Student: The target is a 2Fe-2S ferredoxin-type domain-containing protein from Flavobacteriales: MSDTKTTLTILVDEETHVIEMKPKQSVLEAALKNEIDAPYSCQGGVCSTCIARITEGKATMANNQILTDGEIAEGLILTCQAHPTTPTISIDYDDV

The starting binder is a nanobody, numbered sequentially along its chain: EVQLVESGGGLVQAGGSLRLSCVASGISSKMKFAAWYRQPPGNERDWVATIAISRTHYADSVKGRFTVSRDNAKNTLYLQMNSLEPEDTATYYCWDVRKRIWGQGTLVTVSS

All structures and mutation effects here come from predictions rather than measurements.

How do you rate aspartate in place of the binder's Ser54, with threonine in place of Arg100?

Tutor: Harmful, most likely. Ser54 hydrogen-bonds to target Val96, while Arg100 forms a salt bridge with target Asp37 and rests against Tyr40. The variant cannot be placed reliably, so its contacts are unknown.

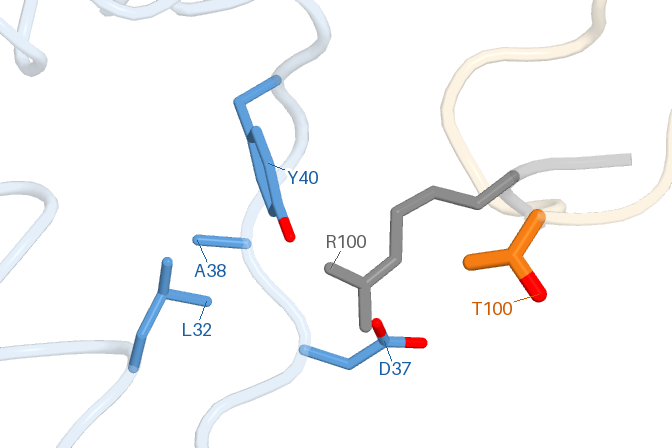
Threonine (orange) in place of Arg100 (gray), overlaid on the earlier pose near target Asp37 and Tyr40 (blue). Only one of the repeated predictions is pictured each time, with dashes for its possible hydrogen bonds; only those that persist from model to model count as bonds in the text.

Student: Does phenylalanine in place of Thr50, with lysine in place of Ser54, improve binding?

Tutor: Yes, predicted binding improves, and this becomes the working design. Position 50 trades a hydrogen bond to target Ser48 for packing against Thr49 and Ile51. Lys54 keeps the backbone bond to target Val96 and pairs with Asp95, despite the target's positive Arg53 nearby. Either mutation could be responsible.

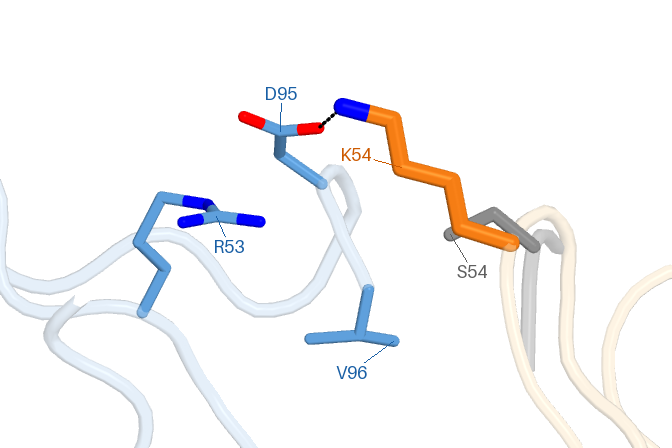
Lysine in place of Ser54, near target Arg53, Asp95 and Val96.

Student: What happens with leucine in place of Phe33 and glutamine in place of Arg100?

Tutor: Binding probably deteriorates. Leu33 still reaches target Val96 but loses Asp94, and neutral Gln100 gives up the salt bridge to target Asp37.

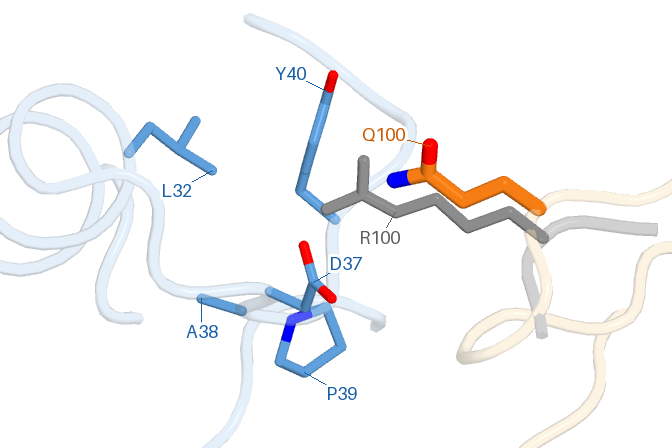
Glutamine in place of Arg100, near target Asp37, Ala38 and Tyr40.

Student: How about threonine in place of Phe50 and aspartate in place of His57?

Tutor: Very harmful, most likely, with no dependable pose. Phe50's ring goes, as does a histidine that hydrogen-bonds to target Ser48 and Glu71. Aspartate might repel that glutamate.

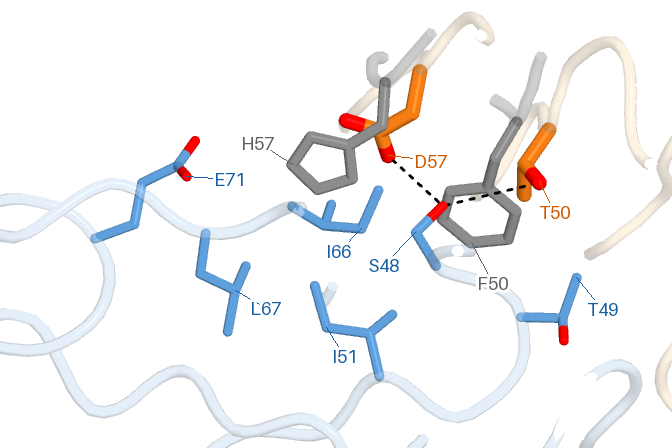
Threonine in place of Phe50 and aspartate in place of His57, near target Ser48 and Glu71.

Student: Is binding better with threonine in place of Ile53 and isoleucine in place of Arg98?

Tutor: No, it is predicted to decline. Thr53 preserves the backbone bond to target Val96. Ile98 touches target Asp13 but cannot make arginine's salt bridges to Asp13 and Asp94, plausibly the greater cost.

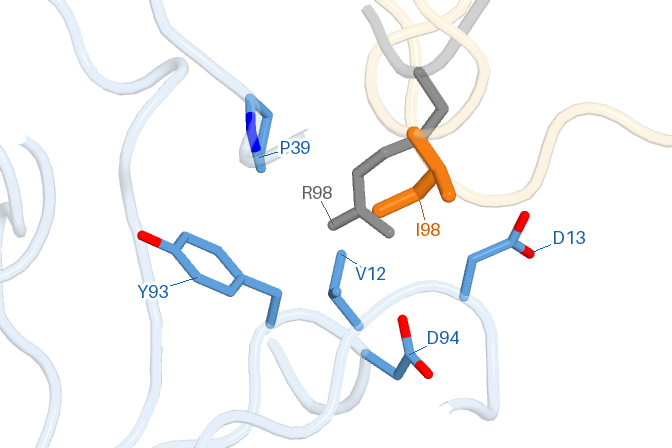
Isoleucine in place of Arg98, near target Asp13 and Asp94.

Student: What follows from leucine in place of both Phe33 and Tyr58?

Tutor: Binding probably weakens. Phe33 lies against target Asp94 and Val96, whereas leucine only grazes Pro39 and Val96. Position 58 has no lasting contact in either form.

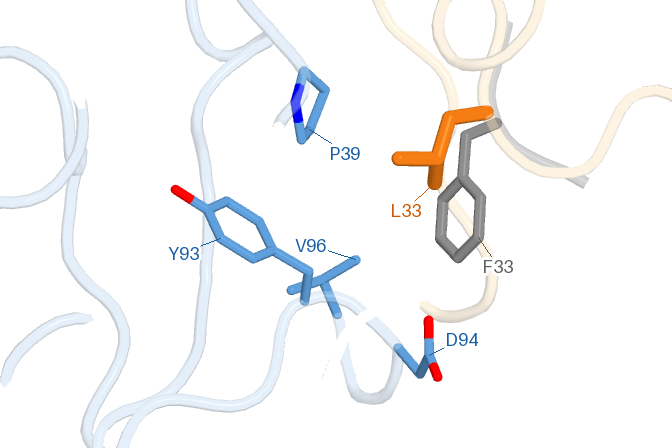
Leucine in place of Phe33, near target Pro39, Asp94 and Val96.

Student: How do you rate tyrosine in place of Phe50 with lysine in place of Arg98?

Tutor: Likely harmful. Tyr50 bonds to the backbone of target Thr49 but leaves Ile51. Lys98 bridges to target Asp13 but not Asp94, and binder Arg100 loses its salt bridge. New contacts elsewhere apparently fail to compensate.

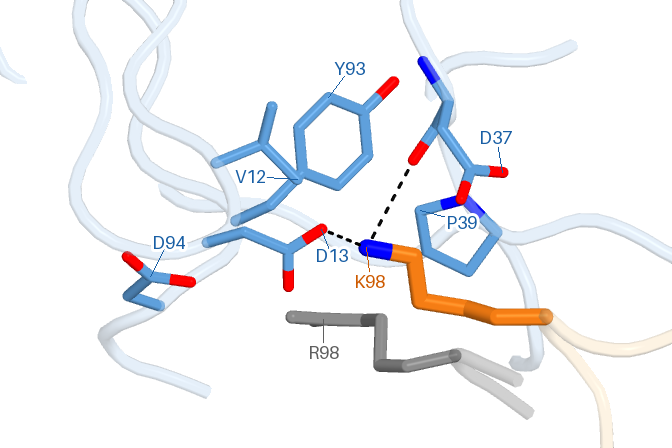
Lysine in place of Arg98, near target Asp13, Asp37 and Asp94.

Student: Does threonine in place of Phe50, with tyrosine in place of Arg100, beat the working design?

Tutor: No, modelled binding declines. Thr50 swaps ring packing for a hydrogen bond to target Ser48. Tyr100 loses the links to target Asp37 and Ala38 and merely brushes Tyr40.

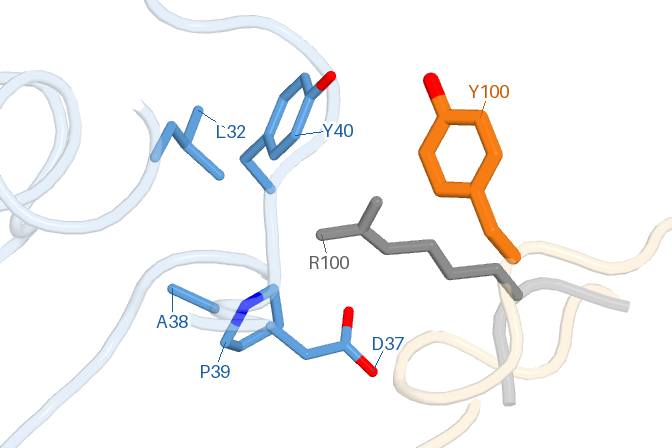
Tyrosine in place of Arg100, near target Asp37, Ala38 and Tyr40.

Student: What happens with glutamate in place of Val97 and asparagine in place of Arg100?

Tutor: Binding probably improves, and both mutations are kept. Position 97 shifts from target Thr49 to Pro39, while binder Trp95 settles against Thr49 and Phe50 adds target Ser48. Asn100 has no stable contact, so the Asp37 salt bridge is dispensable here. Repacking may help, but the contacts do not clearly explain the gain.

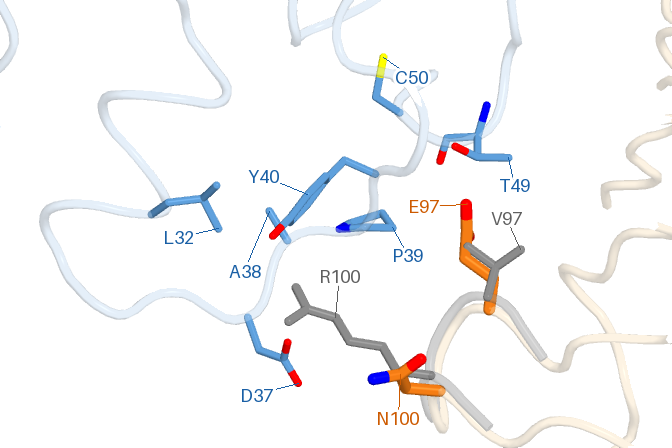
Glutamate in place of Val97 and asparagine in place of Arg100, near target Asp37, Pro39 and Thr49.

Student: How would you judge serine in place of Phe50 with valine in place of Arg98?

Tutor: Probably very harmful, and no trustworthy pose emerges. The mutations remove a ring covering target Ser48, Thr49 and Ile51, and a charge paired with target Asp13 and Asp94.

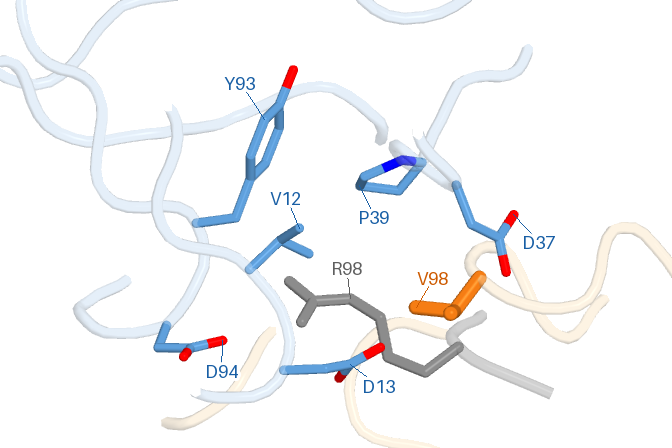
Valine in place of Arg98, near target Asp13 and Asp94.

Student: Does threonine in place of Phe33, with leucine in place of Arg98, improve binding?

Tutor: No, computed binding declines. Thr33 hardly reaches target Val96, where the ring sits in the working design. Leu98 lies against target Tyr93 and Asp94 but offers the acidic patch no countercharge.

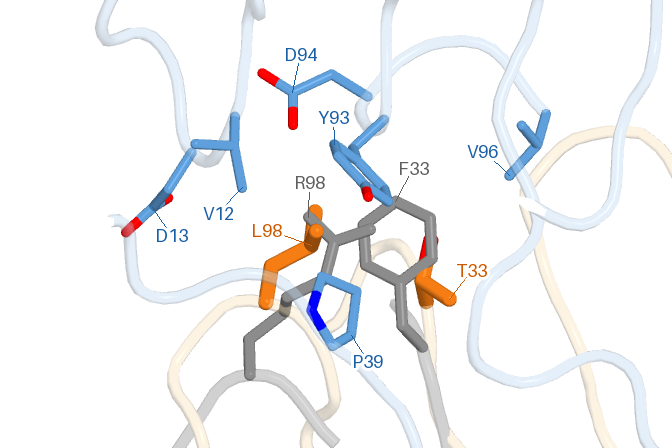
Threonine in place of Phe33 and leucine in place of Arg98, near target Tyr93, Asp94 and Val96.

Student: What comes of serine in place of Thr56 and lysine in place of Asn100?

Tutor: Binding probably improves, and both join the working design. Lys100 restores a salt bridge to target Asp37, and binder Lys32 gains bridges to target Asp13 and Asp94, although Phe50 leaves target Ile51. Position 56 has no steady contact before or after, so charge pairing is a plausible, unproven explanation.

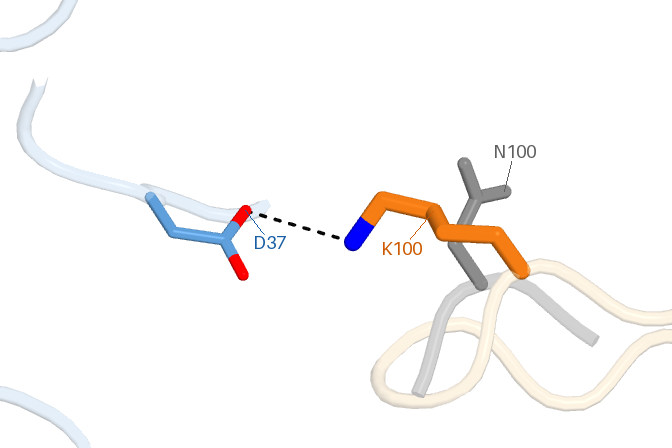
Lysine in place of Asn100, near target Asp37.

Student: How do you rate leucine in place of Phe50 with lysine in place of Arg55?

Tutor: Very harmful, most likely. Phe50 covers target Ser48 and Thr49, and Arg55 bridges target Glu71 and Glu74. The replacements keep hydrophobicity and charge, suggesting that shape matters, but their placement is too uncertain to tell.

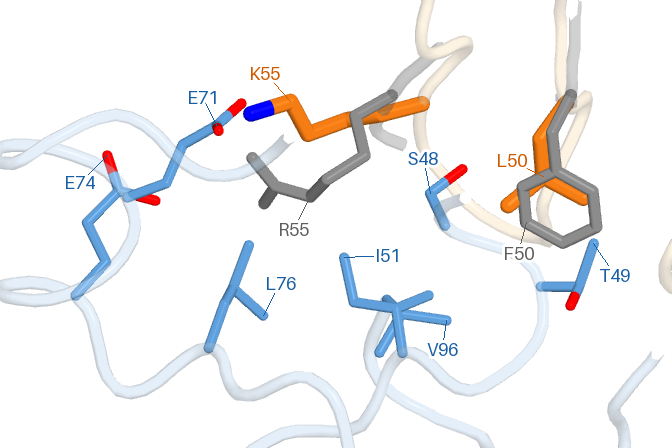
Leucine in place of Phe50 and lysine in place of Arg55, near target Thr49, Glu71 and Glu74.

Student: Is binding better with histidine in place of Lys32 and isoleucine in place of Phe33?

Tutor: No, it is predicted to fall sharply. Histidine, mostly uncharged, loses the bridges to target Asp13 and Asp94. Ile33 gives up packing against target Pro39 and only skims Val96.

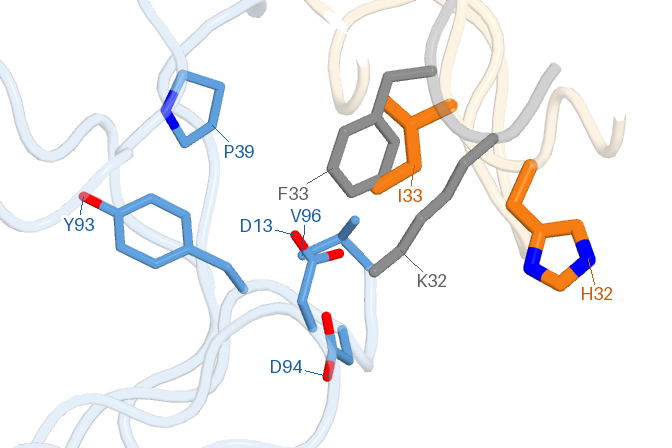
Histidine in place of Lys32 and isoleucine in place of Phe33, near target Asp13, Asp94 and Val96.

Student: What happens with leucine in place of Glu97 and tyrosine in place of Lys100?

Tutor: Binding probably deteriorates greatly. Leu97 adds contact with target Thr49, but Tyr100 exchanges the bridge to target Asp37 for a bond to Ala38's backbone. Binder Lys32 also loses its bridges, so poorer charge pairing may be the cause.

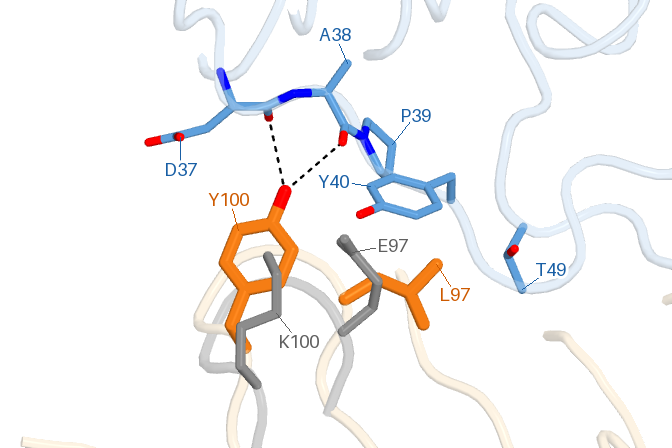
Leucine in place of Glu97 and tyrosine in place of Lys100, near target Asp37, Ala38 and Pro39.

Student: How would you judge leucine in place of Phe50 with glycine in place of Ala52?

Tutor: Probably very harmful, leaving no credible pose. Leucine lacks the flat ring that meets target Ser48 and Thr49. Glycine removes the methyl group touching target Val96 and may loosen the binder's loop.

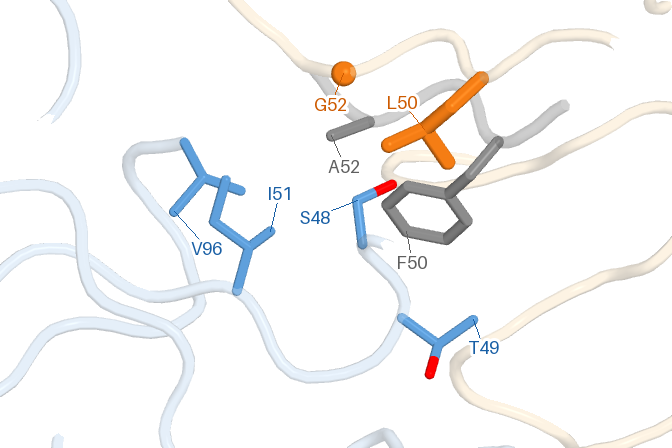
Leucine in place of Phe50 and glycine in place of Ala52, near target Thr49 and Val96.

Student: Does threonine in place of Phe33, with phenylalanine in place of Glu97, improve on the working design?

Tutor: No, expected binding drops steeply. Phe97 touches target Pro39 and Thr49, but Thr33 leaves Pro39 and scarcely meets target Val96. Binder Lys32 again loses its bridges, hinting that Glu97 helps position it.

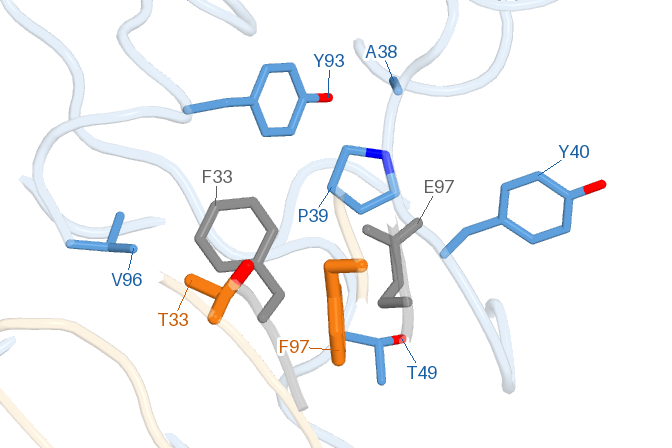
Threonine in place of Phe33 and phenylalanine in place of Glu97, near target Pro39, Thr49 and Val96.

Student: Which design comes out best?

Tutor: The one from step twelve, predicted to bind far better than the start. It carries Phe50, Lys54, Ser56, Glu97 and Lys100: EVQLVESGGGLVQAGGSLRLSCVASGISSKMKFAAWYRQPPGNERDWVAFIAIKRSHYADSVKGRFTVSRDNAKNTLYLQMNSLEPEDTATYYCWDERKKIWGQGTLVTVSS

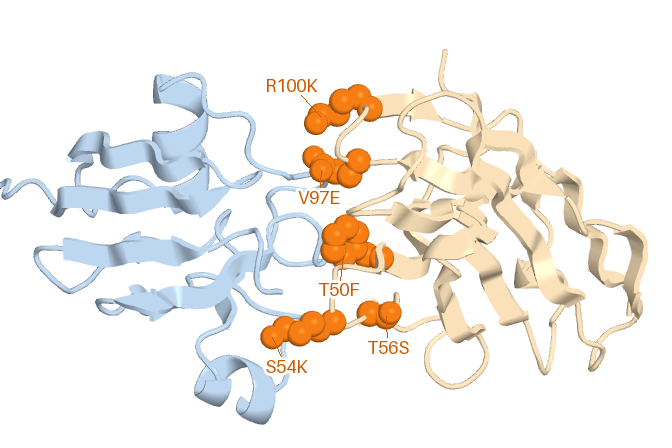
The final complex, with the target pale blue, the binder pale orange and the mutated side chains as orange spheres.

Student: What does this target want from a binder?

Tutor: The predictions favor positive side chains facing its acidic surface. Binder Lys32 pairs with target Asp13 and Asp94, Lys54 with target Asp95, Arg55 with target Glu71 and Glu74, Arg98 with target Asp13 and Asp37, and Lys100 with that same Asp37.

They also favor aromatic packing, with Phe33 against target Pro39 and Val96, and Phe50 against target Ser48 and Thr49. Around these, the preferred binder keeps His57 hydrogen-bonded to target Ser48 and Glu71, Glu97 beside target Pro39, and small Ala52 and the backbone of positions 53 and 54 against target Val96.

Every step pairs mutations, so individual contributions remain inferences. Still, the predictions argue against replacing either phenylalanine or Arg98, even with similar residues, putting an acid at binder position 54 or 57, or trading Glu97 for a bulky hydrophobic side chain.